Biochemist: A tryptophan sits among the hydrophobic and basic residues of this site on a GP-PDE domain-containing protein from Bacillota.

The target sequence is: MILSSKGVSSMKKKHYELFGEQYFGAIAHRGLHNEEFTENGLKAFENAIHHNIAFELDIHLTKDKKLVVCHDSDLKRTTGKEGIIENLTFDEIRNNYRLLDGEVVPSFQEVLDLNQERCLIVVELKTYHKNHKELAKAANECLKQIKNKKSIVIISFDPRALIRAKGFARSLLVGKEHFWVWCFRHLFESVDLGWDLLERKTVQKYYKKHYVNVWTIESIELAKKVAPYADAITFQHCDYQAIEDILKNKNN

The starting minibinder, our lead to begin with, is: MLTPRERENAELDRQIRATGRRILRLFEKHEVSQFEFFNGSDAAPEILEQLNRVLRRLNRLIRRRER

A model of the two together, with the target as the first chain:
């Protein structure tokens, strides 16, 4: 049966043309981490690459304008030692901090070198106070080396930083506690949406015409519930192959 | 050739992007935290009024676009 395309949103059709295939599947939140591999560590990213899985990571700008990979501005949770990334130089971080699994805190460049454009990287820009301009500038400079434009998607909760990202598709992060950014959804190519927002009528209406990646899914039960409203799922602590199958079968 | 509706939507898309960028520039210019703005800001009343006017315009444009 050939369906007429007259009722299909042209913006959703353009999403299929804009995004690579891995942005329609399972995405490993902060790498494919586990009890042995710390989140946002090179081992977690290598694990994702080995299994040919897209992964998401978080970047912060150091005092001396280098990009490091870590979710929180404070290094305490993943290293056991307090320190605000934005107040430290890269060398101070490299010399004085180790992830709980013993690894260094990665630079963004080290992850790009590891990946070699093999897997999609979803790059979250983590602003700290008013550093959105310098953070976006550093990210743009670093990403100039990327040849396959579909190998990167840039995301952020901070539309000031995201609007300054260049050369790649941009998806606005929207969480329940930060739903106020929803008004900026049409400034970017898509949204990356907290799973607990899918009950909202405005979100369901948006999904009909636009791409939605849903985060963070930590069980197969929840994955099944969100899949009807998701083009991709950012996950952790569950079976990525099962998530891929769930997403594949929702379109049958 | 674009239909009248397609031309209207293209214009709305331009206005939405321009209005959204204006709000973001106003946050930067006046050093108003986006979080504090939506949850109670100490910025001068005239700055908050300006931000609210542009925000209301953005929401009106989006509602028209999504009809």
């Amino acid at each position: 049966m050939i369906l007429s395309s007259k009722g299909v949103s042209s913006m959703k059709k353009k999403h299929y043309e804009l995004f690579g295939e891995q942005y329609f599947g399972a995405i490993a939140h902060r790498g494919l981490h586990n009890e042995e591999f710390t989140e946002n560590g090179l081992k977690a990213f290598e694990n994702a690459i080995h299994h040919n899985i897209a992964f998401e990571l978080d970047i912060h700008l150091t005092k001396d304008k280098k990009l490091v990979v870590c979710h929180d501005s404070d290094l305490k949770r993943t290293t056991g030692k307090e320190g605000i990334i934005e107040n430290l130089t890269f060398d101070e971080i490299r010399n004085n901090y180790r992830l709980l699994d013993g690894e260094v805190v990665p630079s963004f460049q080290e992850v790009l070198d590891l990946n070699q454009e093999r897997c999609l990287i979803v790059v979250e820009l983590k602003t700290y106070h008013k550093n959105h301009k310098e953070l976006a500038k550093a990210a743009n400079e670093c990403l100039k080396q990327i040849k396959n434009k579909k190998s990167i998607v840039i995301i952020s909760f901070d539309p000031r930083a995201l609007i300054r990202a260049k050369g790649f598709a941009r998806s606005l992060l929207v969480g329940k506690e930060h739903f106020w950014v929803w008004c900026f959804r049409h400034l970017f190519e898509s949204v990356d949406l907290g799973w607990d927002l899918l009950e909202r009528k405005t979100v369901q209406k948006y999904y009909k015409k636009h791409y939605v990646n849903v985060w963070t899914i930590e069980s197969i039960e929840l994955a099944k519930k969100v899949a009807p409203y998701a083009d991709a799922i950012t996950f952790q602590h569950c079976d990525y192959q099962a998530i891929e199958d769930i997403l594949k079968n929702k379109n049958n | 050739m674009l239909t009248p509706r397609e031309r209207e939507n293209a214009e709305l898309d331009r206005q939405i992007r321009a209005t959204g960028r204006r709000i973001l520039r106003l946050f930067e210019k006046h050093e108003v935290s986006q979080f504090e703005f939506f949850n109670g800001s100490d910025a001068a009343p005239e700055i908050l009024e300006q931000l609210n006017r542009v925000l209301r315009r953005l929401n009106r444009l989006i509602r028209r676009r999504e009809r």

Structural biologist: Every structure here, and every gain, loss or tie, is a computed estimate rather than a measurement. The binder has 67 residues, so higher numbers always belong to the target.

Biochemist: What does glutamate 66 to glycine do, in the binder's second helix?

Structural biologist: Predicted affinity falls. Glu66 forms a salt bridge with target Arg185 and a hydrogen bond to His186. Glycine has no side chain for either and may loosen the helix, though the variant cannot be placed reliably.

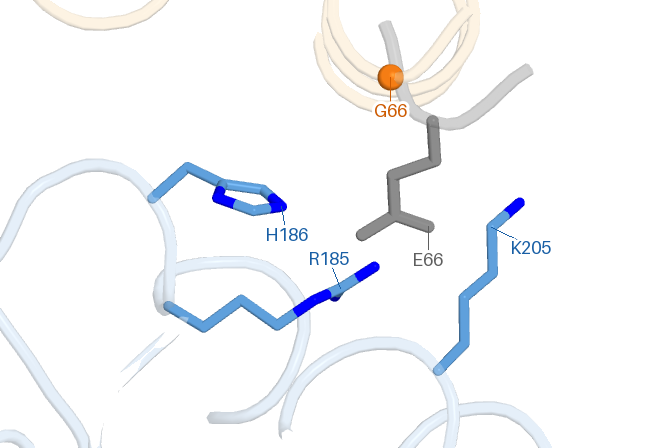
Glutamate 66 to glycine, with the old side chain gray, the new residue orange and target Arg185, His186 and Lys205 blue. Dashes in these pictures mark polar contacts in a single prediction; only those that persist from model to model count as bonds in the text.

Biochemist: And leucine 24 to tryptophan, in the first helix?

Structural biologist: It ranks lower. Leu24 nestles against target Pro159, Arg160, Ile163 and Phe184. The variant's binding mode is uncertain, but an indole is plausibly too bulky there.

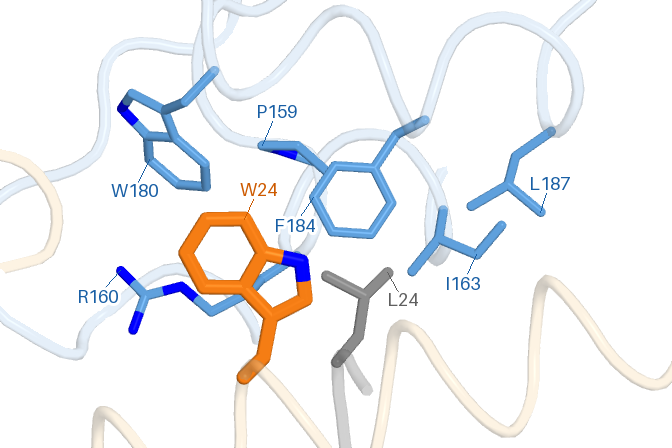
Leucine 24 to tryptophan, with target Pro159, Arg160, Ile163 and Phe184.

Biochemist: What about glycine 20 to isoleucine, a turn earlier?

Structural biologist: The variant is predicted to bind more weakly, with no dependable placement. Gly20 grazes target Phe184 and Leu187, perhaps leaving no room for a branched side chain.

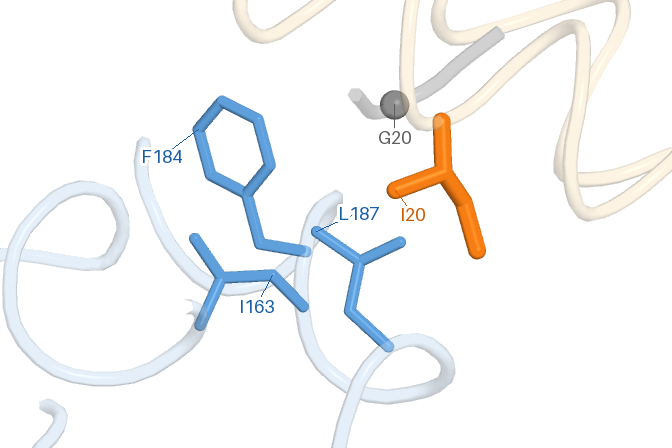
Glycine 20 to isoleucine, with target Ile163, Phe184 and Leu187.

Biochemist: How does leucine 24 to lysine fare?

Structural biologist: It ranks lower, and its geometry is unsettled. Lysine would bring charge to leucine's greasy patch, beside target Arg160. Together with tryptophan's result, this suggests a need for moderate size and nonpolar character.

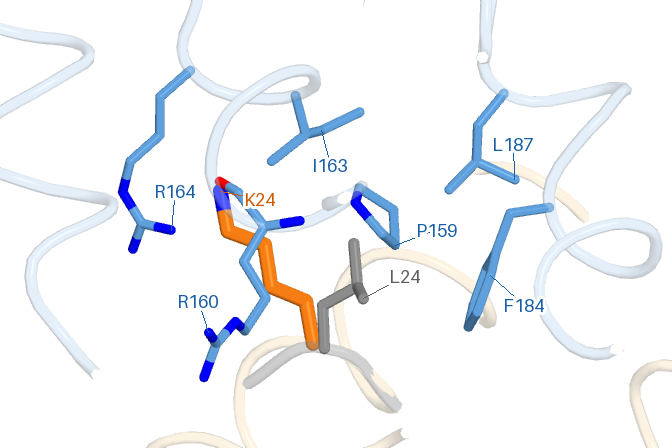
Leucine 24 to lysine, overlaid on the earlier pose, with target Pro159, Arg160, Ile163 and Phe184.

Biochemist: And isoleucine 16 to leucine, in the first helix?

Structural biologist: Predicted affinity falls. Ile16 only brushes target His186 and Leu187, and the variant gives no trustworthy complex, so contacts leave this unexplained.

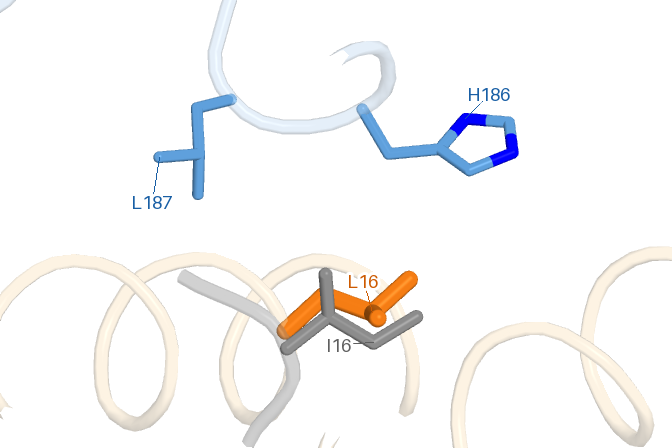
Isoleucine 16 to leucine, with target His186 and Leu187.

Biochemist: What happens with glutamate 66 to glutamine?

Structural biologist: This mutation ranks lower. Glutamine could still hydrogen-bond to target His186 but cannot form the salt bridge with Arg185. Its placement is unclear, yet it shares with glycine the loss of charge, a likely cause.

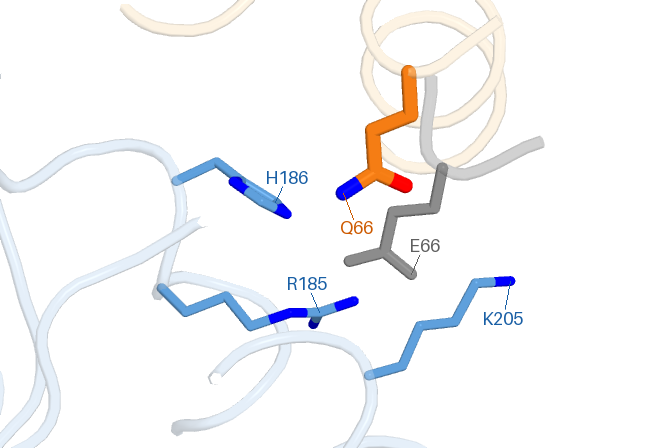
Glutamate 66 to glutamine, with target Arg185, His186 and Lys205.

Biochemist: And phenylalanine 38 to proline, in the loop between the helices?

Structural biologist: Predicted affinity rises sharply, making this the current lead. Phe38 rests on target Trp180, which proline only skims, while binder Phe27 now meets that ring. Target Arg160 trades its packing with Leu24 and Gln34 for Glu28, and Gln34 gains target Asp158. Proline may shape the loop so that its neighbours fit better.

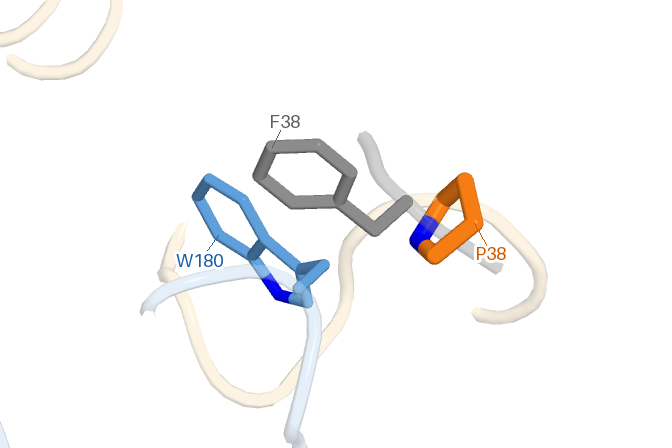
Phenylalanine 38 to proline, with target Trp180.

Biochemist: With Pro38 carried forward, what about arginine 17 to isoleucine, in the first helix?

Structural biologist: It ranks lower. Arg17 lightly touches target His186 and Leu187; isoleucine brushes only Leu187, and binder Gln34 loses its packing against Pro159. These small shifts offer no clear cause.

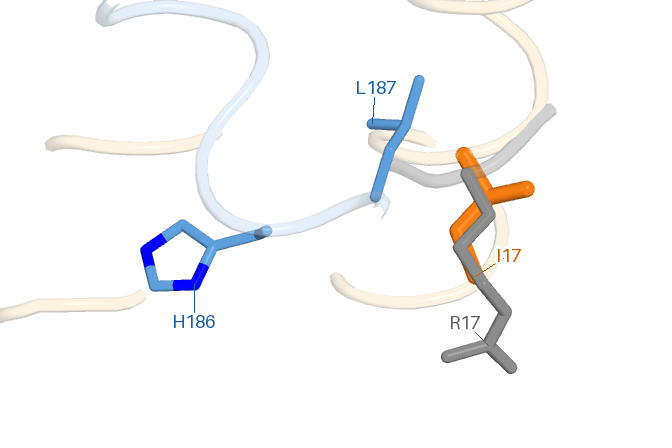
Arginine 17 to isoleucine, with target His186 and Leu187.

Biochemist: And glutamate 28 to isoleucine, further along that helix?

Structural biologist: Predicted affinity falls. Isoleucine still leans on target Arg160 but forfeits the hydrogen bond to His132 and the salt bridge with Arg164. Packing shifts elsewhere, and binder Arg65 approaches the similarly charged Lys209. This basic patch probably prefers a carboxylate.

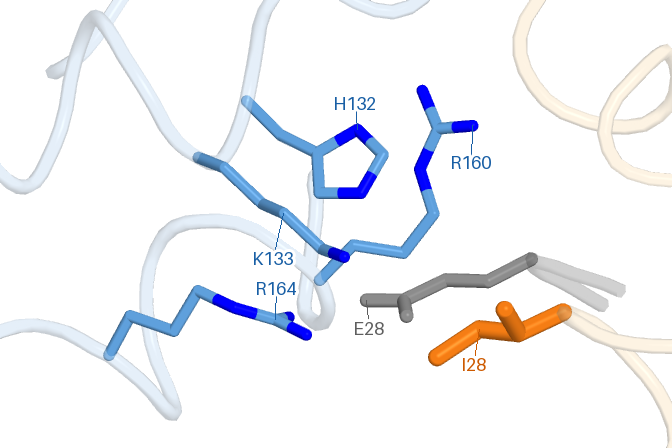
Glutamate 28 to isoleucine, with target His132, Lys133, Arg160 and Arg164.

Biochemist: What does arginine 17 to tryptophan give?

Structural biologist: It is predicted to bind more weakly. Tryptophan settles against target Ile163 and Leu187, where arginine made only glancing contact, but Gln34 again loses Pro159. Both hydrophobic replacements may subtly disturb how the binder sits.

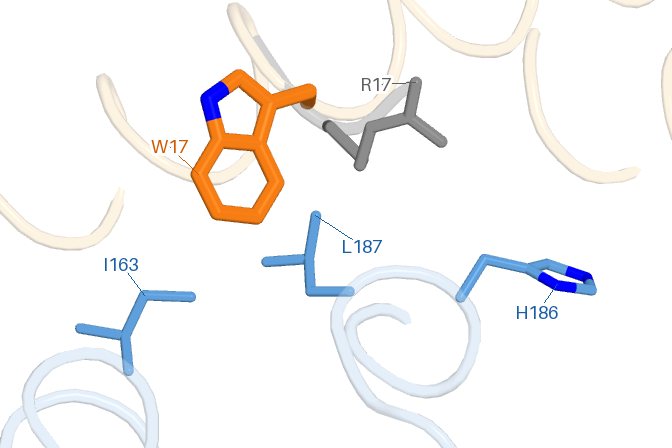
Arginine 17 to tryptophan, with target Ile163, His186 and Leu187.

Biochemist: And the trial of phenylalanine 35 to alanine, in the loop?

Structural biologist: It ranks lower than the current lead. The ring lies against target Phe157 and His178, whereas alanine scarcely reaches His178. Neighbouring Gln34 also loses its backbone hydrogen bond to Trp180, suggesting that Phe35 anchors the loop.

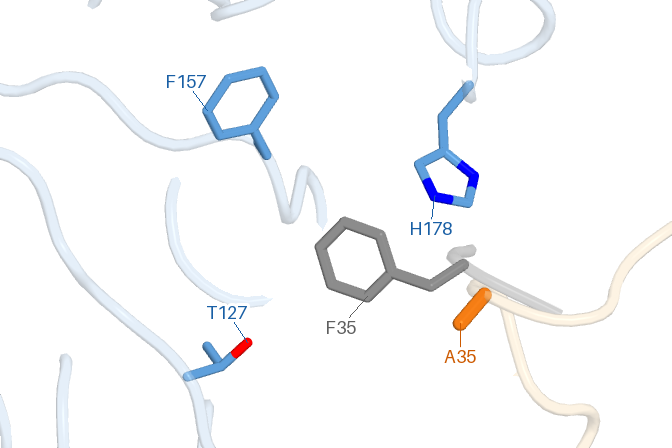
Phenylalanine 35 to alanine, with target Thr127, Phe157 and His178.

Biochemist: How about phenylalanine 27 to aspartate, in the first helix?

Structural biologist: Predicted affinity falls steeply, and no reliable arrangement emerges. Phe27 covers part of target Trp180, a job that a short, charged side chain probably cannot do.

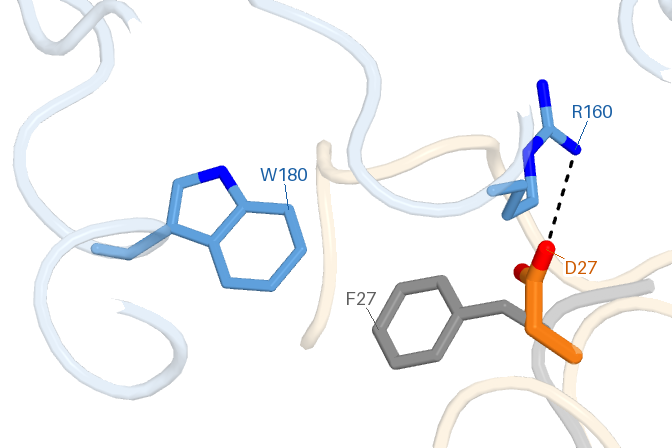
Phenylalanine 27 to aspartate, with target Arg160 and Trp180.

Biochemist: And glutamine 34 to proline, in the loop?

Structural biologist: It ranks far higher and becomes the current lead. Glutamine's contacts with target Asp158 and Val181 go, including a hydrogen bond to Asp158. Proline keeps the packing against Pro159 and Trp180 and the backbone hydrogen bond to Trp180, and adds Arg160, while binder Phe35 picks up Asp158. A stiffer loop may outweigh the lost bond.

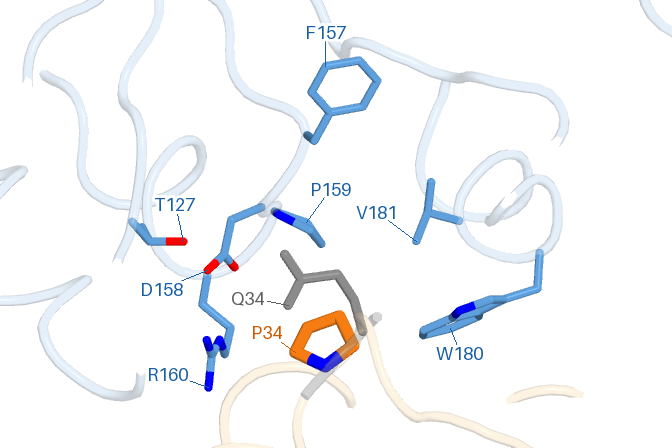
Glutamine 34 to proline, with target Asp158, Pro159, Arg160, Trp180 and Val181.

Biochemist: With both prolines in place, what does phenylalanine 27 to leucine do?

Structural biologist: The variant is predicted to bind more tightly, so Leu27 joins the current lead. Like phenylalanine, it presses on target Trp180. Binder Pro38 replaces Pro34 in packing against that ring, Leu55 gains Cys183, and Leu58 loses Phe184. Leucine may fit more easily while supplying the nonpolar surface that aspartate lacks.

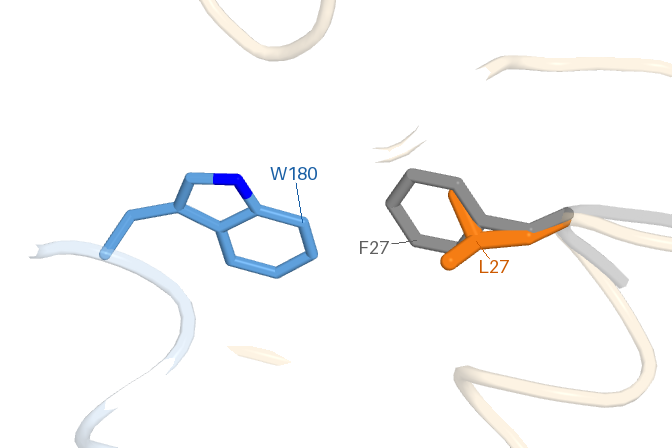
Phenylalanine 27 to leucine, with target Trp180.

Biochemist: And arginine 67 to tryptophan, at the binder's C-terminus?

Structural biologist: Predicted affinity is essentially unchanged, and the mutation is not kept. Arginine has no lasting partner on the target, and tryptophan merely grazes Lys205.

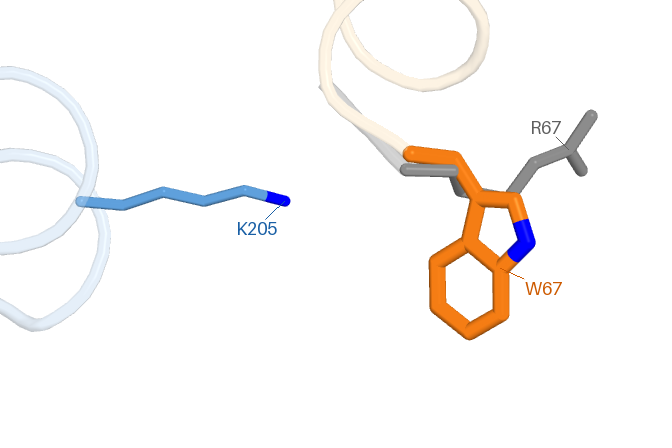
Arginine 67 to tryptophan, with target Lys205.

Biochemist: What about glutamate 31 to isoleucine, in the loop?

Structural biologist: It ranks far lower. Glu31 lies against target Lys130 and forms a salt bridge with it. Isoleucine instead makes a backbone hydrogen bond to Arg160, and binder Pro38 loses its packing against Trp180. The charge pair probably helps hold the loop in place.

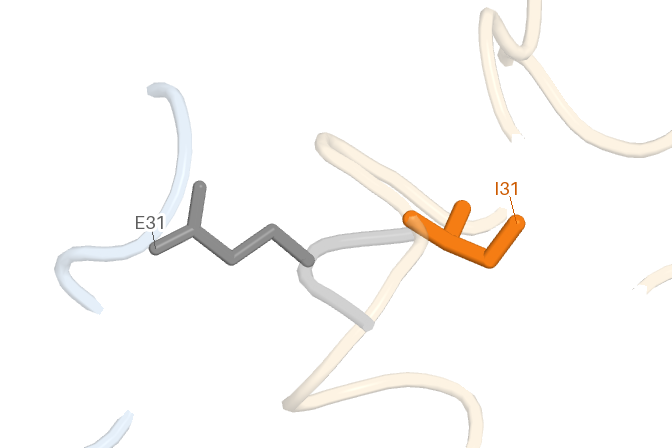
Glutamate 31 to isoleucine, with the old binder overlaid on the new pose and no target residue near enough to draw.

Biochemist: Which design ranks highest overall?

Structural biologist: The one carrying Leu27, Pro34 and Pro38, which ranks far above the start and has a confidently predicted interface: MLTPRERENAELDRQIRATGRRILRLLEKHEVSPFEFPNGSDAAPEILEQLNRVLRRLNRLIRRRER

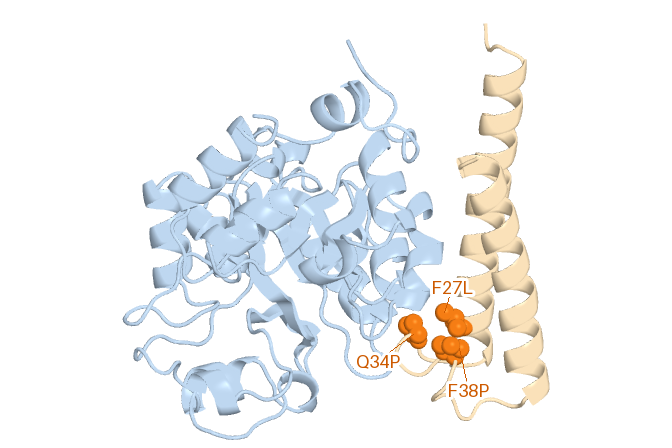
The final complex, with the target pale blue, the binder pale orange and side chains that differ from the start as orange spheres.

Biochemist: So what does this target want from a binder?

Structural biologist: The predictions favor a hydrophobic centre edged with acidic residues. On the binder, medium-sized nonpolar side chains suit position 24, against target Pro159, Ile163 and Phe184, and position 27, against Trp180. The loop does best with prolines at 34 and 38 and with Phe35 against Phe157 and His178, while the backbones of Pro34 and Phe37 hydrogen-bond to Trp180. Binder Ile23 meets Phe184, and Leu55, Leu58 and Ile62 cover Cys183, though no trial varies them.

Around that centre, the predictions favor glutamates: Glu28 for target His132, Lys133 and Arg164, Glu31 for Lys130, and Glu66 for Arg185 and His186. They disfavor removing those charges, putting lysine at 24 or aspartate at 27, adding bulk at 20 or 24, trimming Phe35, swapping Ile16 for leucine, and making position 17 hydrophobic, even when that adds contact.